The target is a YadA-like family protein from Pseudomonadota.

Target sequence: MNPDLTVNSVTTNELKAGPVTINQGGIDAGNTTIQNVAPGKKGTDAVNVDQLNQKIGDVNSNVNKVDNNARAGVAQALATAGLPQAYLPGKSMLAIGGGHYRGETGYAVGFSSISDGGNWIIKGTASGNSRGHFGATAAVGYQW

Starting binder sequence: SSEEEYNKKMAELMPEMEEVHEMAEKDEDIEETKRRIVSILEKMAEITGSPEQKAIAEAAKKKFN

Computed backbone of the complex, before any changes:
């Protein structure tokens, strides 16, 4: 006895196979897995778990890279913020500093000068980090 | 690209900044340390093209004998 149905086509409003339903609304997998899905290639193809895991791995790698670059920027900013400046009238200062933040290193150099009257100060800095990024600042201040 | 040019120029400066930082920490050769700090400021001003950074570098150069 052959329990299998062999036909050329089936036209129906709904097909049920256990928990799986196919109708005008699409396919309801009934909380079952769809197994043996080939890797999708076209934009309308289904994706499988292996494809998703690979993309998640790529995203995680990029997130780590962004995190390391951000940490290096902070180390660089700490080095810059820690630079001393001239604080006596008519004096100038050359400064260099270092910074460290969560495994990243930054360096900064600066020049500052106060006018003879003591009211004006100029300051400029240049900085770098262990990731090869750089920064610069320039400022003028007036005190009274 | 302009980013690649900046990275190349920065690659030349990072070892110099680290070396000068170490020189300053050891209090070795103060006049050479000053000269190299001014040189770093000049190089950064050139890389940025900033008129303000160029003015700062020139001021530093003038104050350093």

All structures and outcomes here come from computed predictions of the interface, not from measurements of affinity.

## Mutant 1: E18F, H21M, K63D

Versus the starting design, the binder with E18F, H21M and K63D is predicted to bind worse. The swaps make two helix 1 positions hydrophobic and reverse a charge in helix 3. Neither design docks convincingly, so there are no contacts to explain the drop. The starting design remains the current lead.

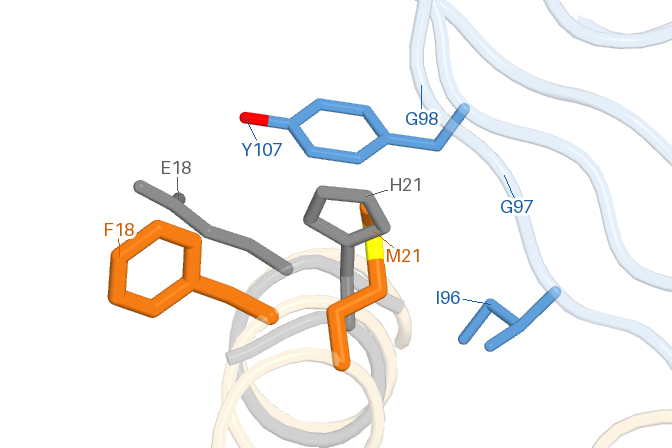
Binder swaps H21M and E18F are shown with target I96, G97, G98 and Y107, with old side chains gray, new ones orange and target residues blue. Dashes in these pictures mark polar contacts in a single prediction; only those that persist from model to model count as bonds in the text.

## Mutant 2: I40L, Q53I, A60F

In the presence of I40L, Q53I and A60F, predicted binding is diminished. The swaps reshape a helix 2 side chain and add hydrophobic bulk to helix 3. The binder's placement is still too uncertain to interpret, and all three are dropped.

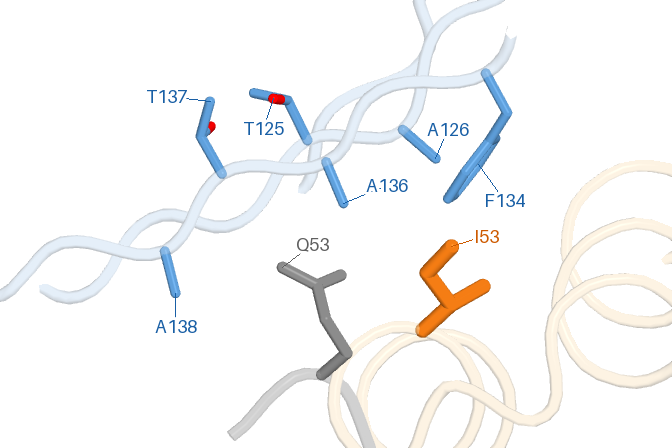
Binder swap Q53I is shown with target T125, A126, F134 and A136.

## Mutant 3: V38I

V38I is predicted to be neutral for binding. It adds one methyl group in helix 2. With no reliable binding mode before or after, this says little about what the position prefers. The current lead keeps V38.

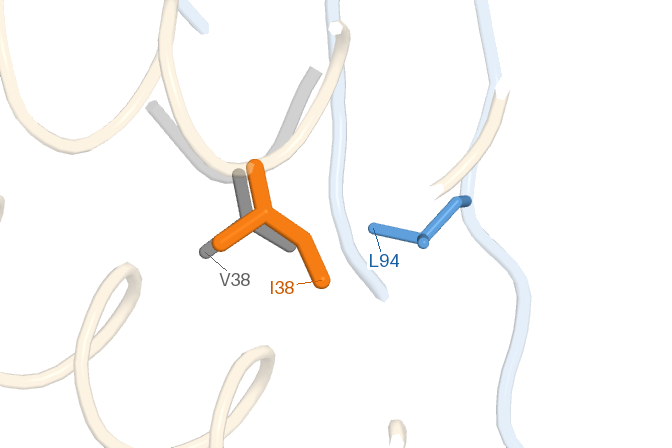
Binder swap V38I is shown with target L94.

## Mutant 4: M10I, A11I, E18K

The binder carrying M10I, A11I and E18K is predicted to outperform the current lead. A defined complex now emerges, with all three helix 1 residues touching the target. I10 rests on target G132 and F134, I11 on target R131 and G132, and K18 on target Y107.

Glycine leaves its backbone exposed for a neighbor to cover, and lysine's long stem can lie along an aromatic ring. Either may help, but the swaps share the credit. This mutant becomes the current lead.

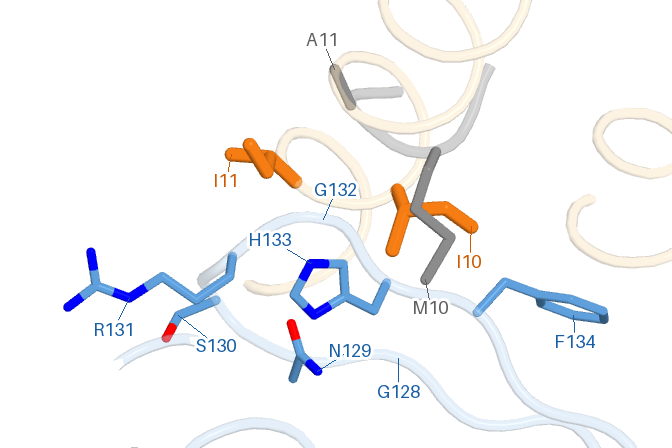
Binder swaps M10I and A11I are shown with target residues G128 through F134.

## Mutant 5: I30P, L41F

With I30P and L41F in place, predicted binding is stronger than for the current lead. Both lie in helix 2, where position 30 makes no lasting target contact as either residue. L41 reaches only target V109, whereas F41 also covers G110, F111, T125 and A126. Binder I56 loses touch with target F111.

A broad ring spanning two strands is a plausible source of the gain, though an indirect effect of proline cannot be excluded. Both swaps are carried forward.

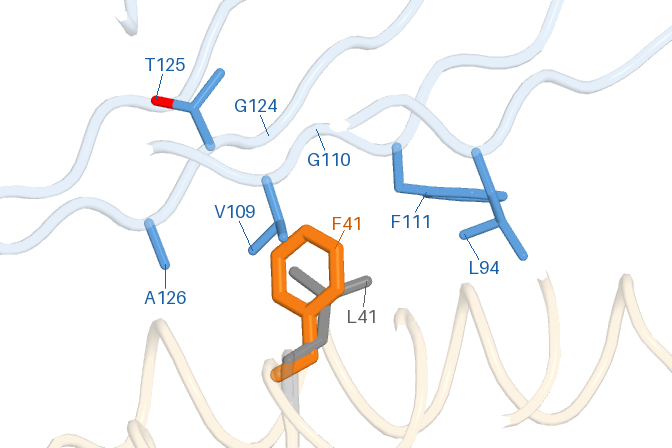
Binder swap L41F is shown with target V109, G110, F111, T125 and A126.

## Mutant 6: F41Y, A60W, K63N

Versus the current lead, the mutant with F41Y, A60W and K63N is expected to bind worse. Y41 retains only target V109 and A126. In helix 3, W60 extends beyond alanine's contact with target F111 to V109 and G110, while N63 loses lysine's contact with target S92 and only grazes F111.

Tryptophan may be competing for the surface that residue 41 covers, and the shorter asparagine may also cost something. None of the swaps is kept.

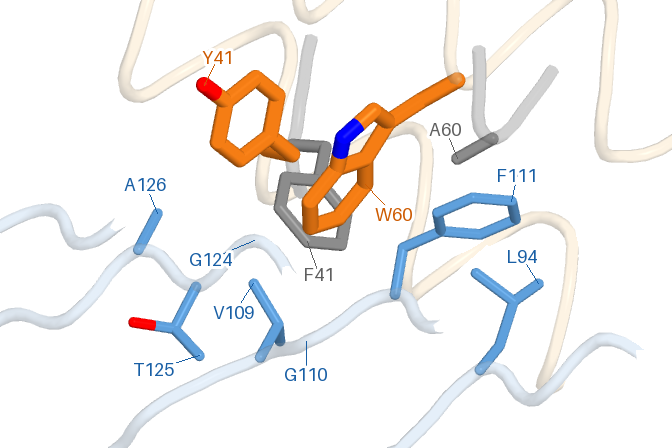
Binder swaps F41Y and A60W are shown with target V109, G110, F111 and A126.

## Mutant 7: I11A, Q53M, K63I

In the presence of I11A, Q53M and K63I, predicted binding is greatly diminished, and the binder no longer docks reliably. In the current lead, I11 touches target R131 and G132, and K63 touches target S92 and F111. Q53, in helix 3, hydrogen-bonds to the backbone of target T125 and lies against F134 and A136.

Methionine cannot replace that amide's hydrogen bond, which may contribute to the loss. The current lead stands.

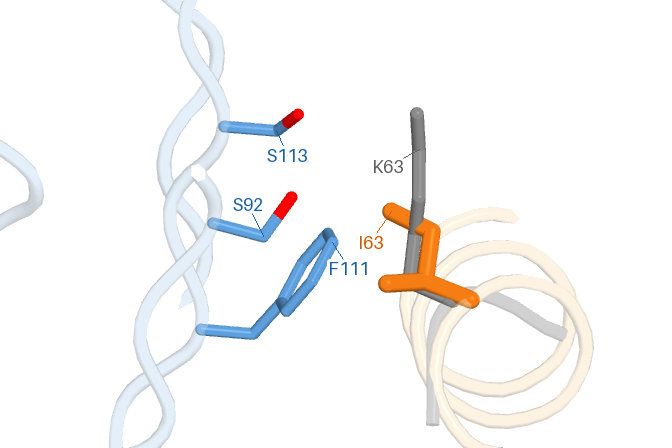
Binder swap K63I is shown with target S92, F111 and S113.

## Mutant 8: M17I

M17I is predicted to be strongly unfavorable for binding. M17, in helix 1, lies against target Y107 and A108, and this swap alone leaves the complex without a dependable arrangement. Both residues are hydrophobic, so shape probably matters: methionine is slender and flexible, while isoleucine branches next to the backbone. M17 stays.

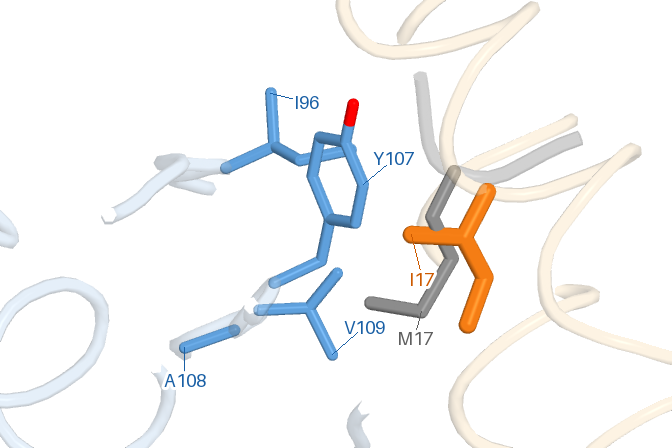
Binder swap M17I is shown with target I96, Y107, A108 and V109.

## Mutant 9: M44F

The binder carrying M44F is predicted to outperform the current lead. M44, in helix 2, touches target A126, S127 and F134. F44 keeps these and adds V109 and G128, although binder I10 loses its contact with target F134.

Here the gain belongs to a single swap. The ring probably fills the space over the small target residues more fully than methionine does. This mutant becomes the current lead.

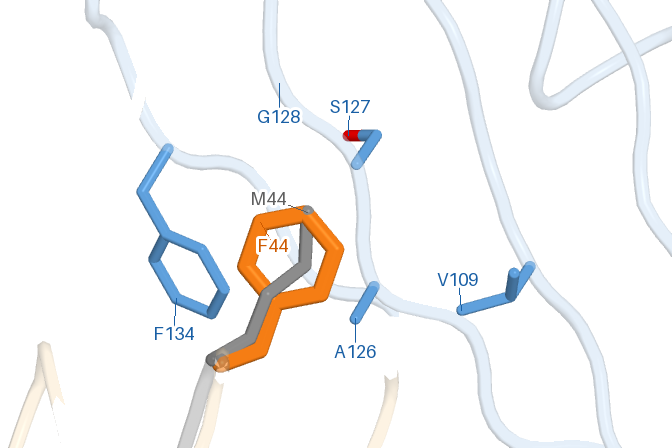
Binder swap M44F is shown with target V109, A126, S127, G128 and F134.

## Mutant 10: I10M, I11A, F44M

With I10M, I11A and F44M in place, predicted binding is much weaker than for the current lead. M44 gives up target V109 and G128, and A11 only brushes the target from N129 to G132. New contacts, M10 with target F134 and Q53 with target A136, do not compensate.

The result agrees with the value of F44, though the other reversions may add to the loss. All three are discarded.

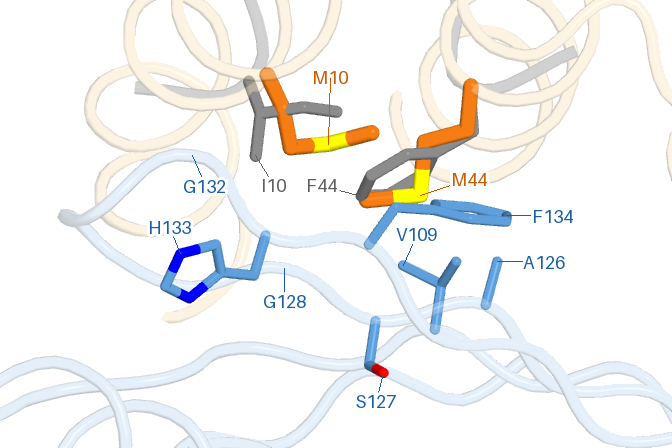
Binder swaps F44M and I10M are shown with target V109, A126, G128, G132 and F134.

## Mutant 11: F41Y, F64L

Versus the current lead, the mutant with F41Y and F64L is predicted to bind about equally well. Y41 loses target F111 but gains G124 and T125, hydrogen-bonding to the T125 backbone. F64, in helix 3, covers target S92, M93, L94 and F111, whereas L64 only skims L94. Elsewhere, binder I10 gains target F134, I37 gains A95, and A59 loses F111.

Gains and losses may cancel, and tyrosine at 41 seems tolerable in this setting. The current lead is unchanged.

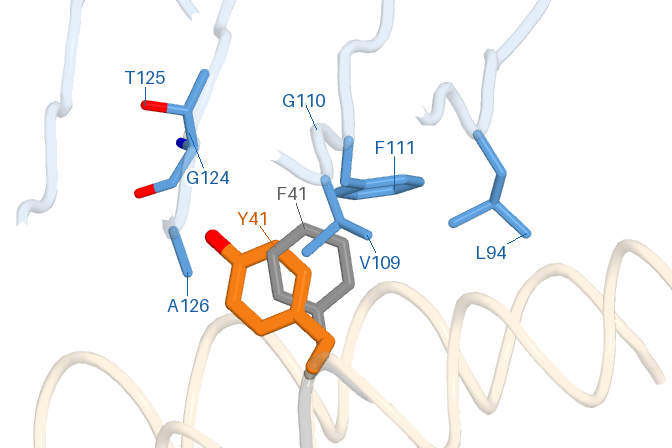
Binder swap F41Y is shown with target V109, G110, F111, G124 and T125.

## Mutant 12: I11R, F44H

In the presence of I11R and F44H, predicted binding falls sharply. R11 keeps isoleucine's contacts and adds a hydrogen bond to the backbone of target R131. H44 hydrogen-bonds to the backbone of target S127 and G135 but gives up V109 and G128. Binder Q53 also loses target F134.

Burying polar groups means stripping away water, a cost these bonds may not repay. R11 also brings positive charge near target R131. Neither swap is kept.

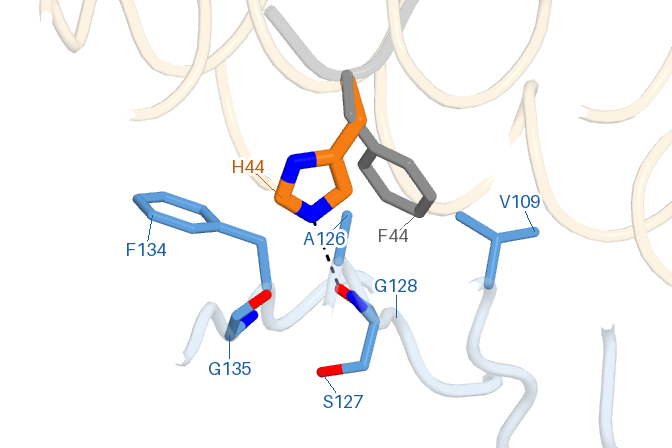
Binder swap F44H is shown with target V109, A126, S127, F134 and G135.

## Mutant 13: Y6L, I11A, V38I

Together, Y6L, I11A and V38I are predicted to be favorable for binding. L6, in helix 1, lightly touches target G132 and F134, where tyrosine grazes only G132. A11 has only glancing contact with target N129 through G132, and I38 meets target L94 just as valine does. Binder I10 regains target F134, while F44 loses G128.

These small shifts do not clearly explain the gain. They do show that I11 is dispensable here, so I11A need not have caused the losses in mutants 7 and 10. All three swaps join the current lead.

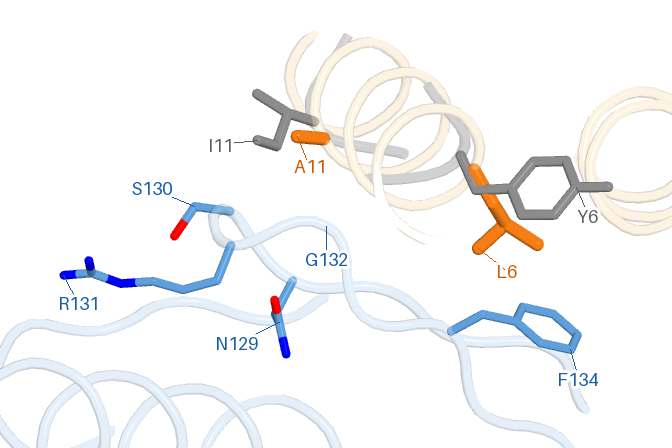
Binder swaps I11A and Y6L are shown with target N129, S130, R131, G132 and F134.

## Mutant 14: K18I, I56L

The binder carrying K18I and I56L is predicted to underperform the current lead. I18 still touches target Y107, and L56, in helix 3, adds target F111 and T125 to its G124 contact. Binder F44 recovers target G128, but M14 loses Y107 and Q53 loses its hydrogen bond to the T125 backbone.

Leucine may crowd that bond, so its wider reach could come at a neighbor's expense. Both swaps are dropped.

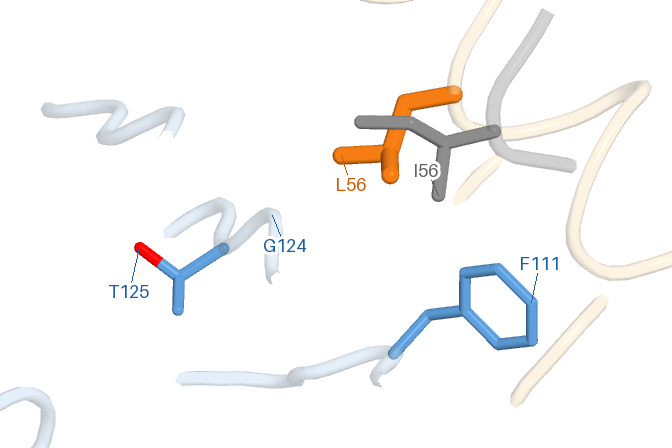
Binder swap I56L is shown with target F111, G124 and T125.

## Mutant 15: L6V, M14T

With L6V and M14T in place, predicted binding is weaker than for the current lead. V6 makes no sustained target contact. M14, in helix 1, spans target Y107, G128 and N129, whereas T14 touches Y107 and S130 and hydrogen-bonds to the N129 backbone. Binder F41 gains target T125, and F44 gains G128.

Both swaps shorten a side chain and introduce branching that helices tend to disfavor, which may outweigh the new bond. The current lead stands.

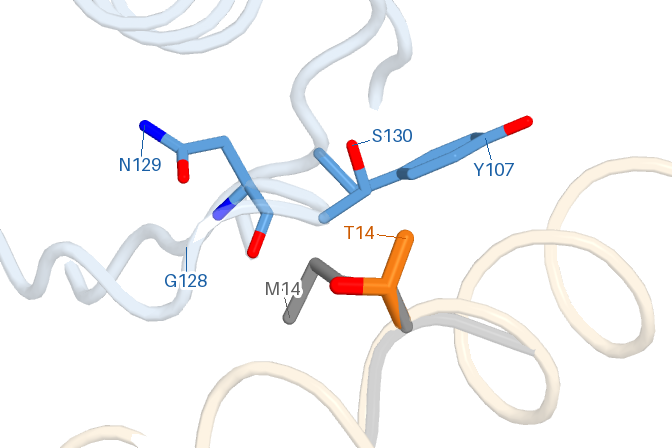
Binder swap M14T is shown with target Y107, G128, N129 and S130.

## Mutant 16: A11D, I38V

Versus the current lead, the mutant with A11D and I38V is expected to bind worse. D11 remains at the fringe of the target loop and forms no salt bridge with R131, even losing alanine's faint contact with it. V38 still meets target L94, and binder F41 gains target T125.

The contacts offer little explanation, though aspartate's low helix propensity or valine's smaller size could matter. Neither swap is kept.

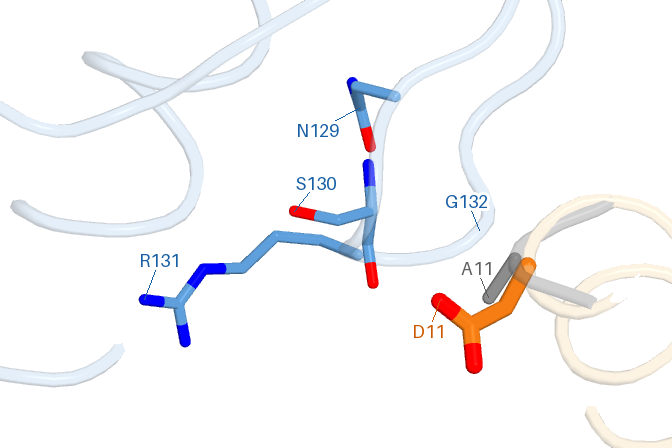
Binder swap A11D is shown with target N129, S130, R131 and G132.

## Mutant 17: I10A, M14F, I40Q

In the presence of I10A, M14F and I40Q, predicted binding is greatly diminished. A10 keeps target F134 but loses G132, F14 spreads onto target T105 and S130, and Q40 puts a polar side chain against hydrophobic target V109. Binder M17 and F41 gain contacts, but N7 loses target G132, F44 loses V109 and Q53 loses F134.

The bulkier F14 may shift the binder while the other swaps weaken hydrophobic packing. All three are discarded.

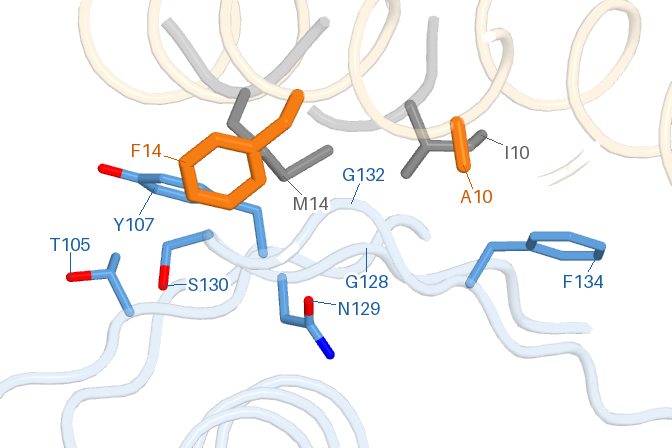
Binder swaps M14F and I10A are shown with target T105, Y107, S130, G132 and F134.

## The final design

Mutant 13 is the best design overall, with a confidently modelled interface and far better predicted binding than the start. It carries Y6L, M10I, E18K, I30P, V38I, L41F and M44F, and position 11 has returned to alanine.

Final binder sequence: SSEEELNKKIAELMPEMKEVHEMAEKDEDPEETKRRIISIFEKFAEITGSPEQKAIAEAAKKKFN

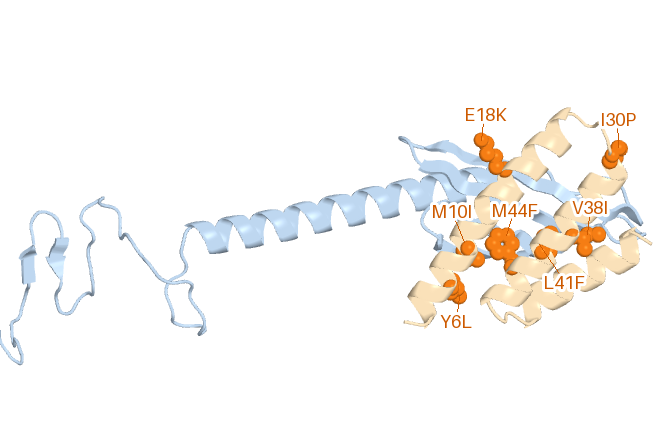
The final complex shows the target in pale blue and the binder in pale orange, with side chains that differ from the start as orange spheres.

## What this target wants

The predictions favor hydrophobic coverage of the target's strands, centered on two aromatic rings in helix 2. Binder F41 covers target V109, G110, F111 and A126, and F44 covers V109, A126, S127 and F134. The evidence is clearest for F44, while tyrosine can be tolerated at 41. Aliphatic I37, I38 and I40 extend the coverage over target L94, I96 and V109.

In helix 1, the favored designs keep flexible M14 and M17 and the long K18 against target Y107, with I10 over G132 and F134. Alanine suffices at 11. In helix 3, they retain Q53 for its hydrogen bond to the target T125 backbone, small A60 beside F111, and long K63 reaching S92 and F111.

The predictions argue most directly against isoleucine at 17. Combined swaps also suggest avoiding polar residues at 40 and 44, threonine or phenylalanine at 14, tryptophan at 60, and changes that disturb the Q53 bond. Extra contacts or hydrogen bonds do not ensure better predicted binding, especially when they displace existing packing.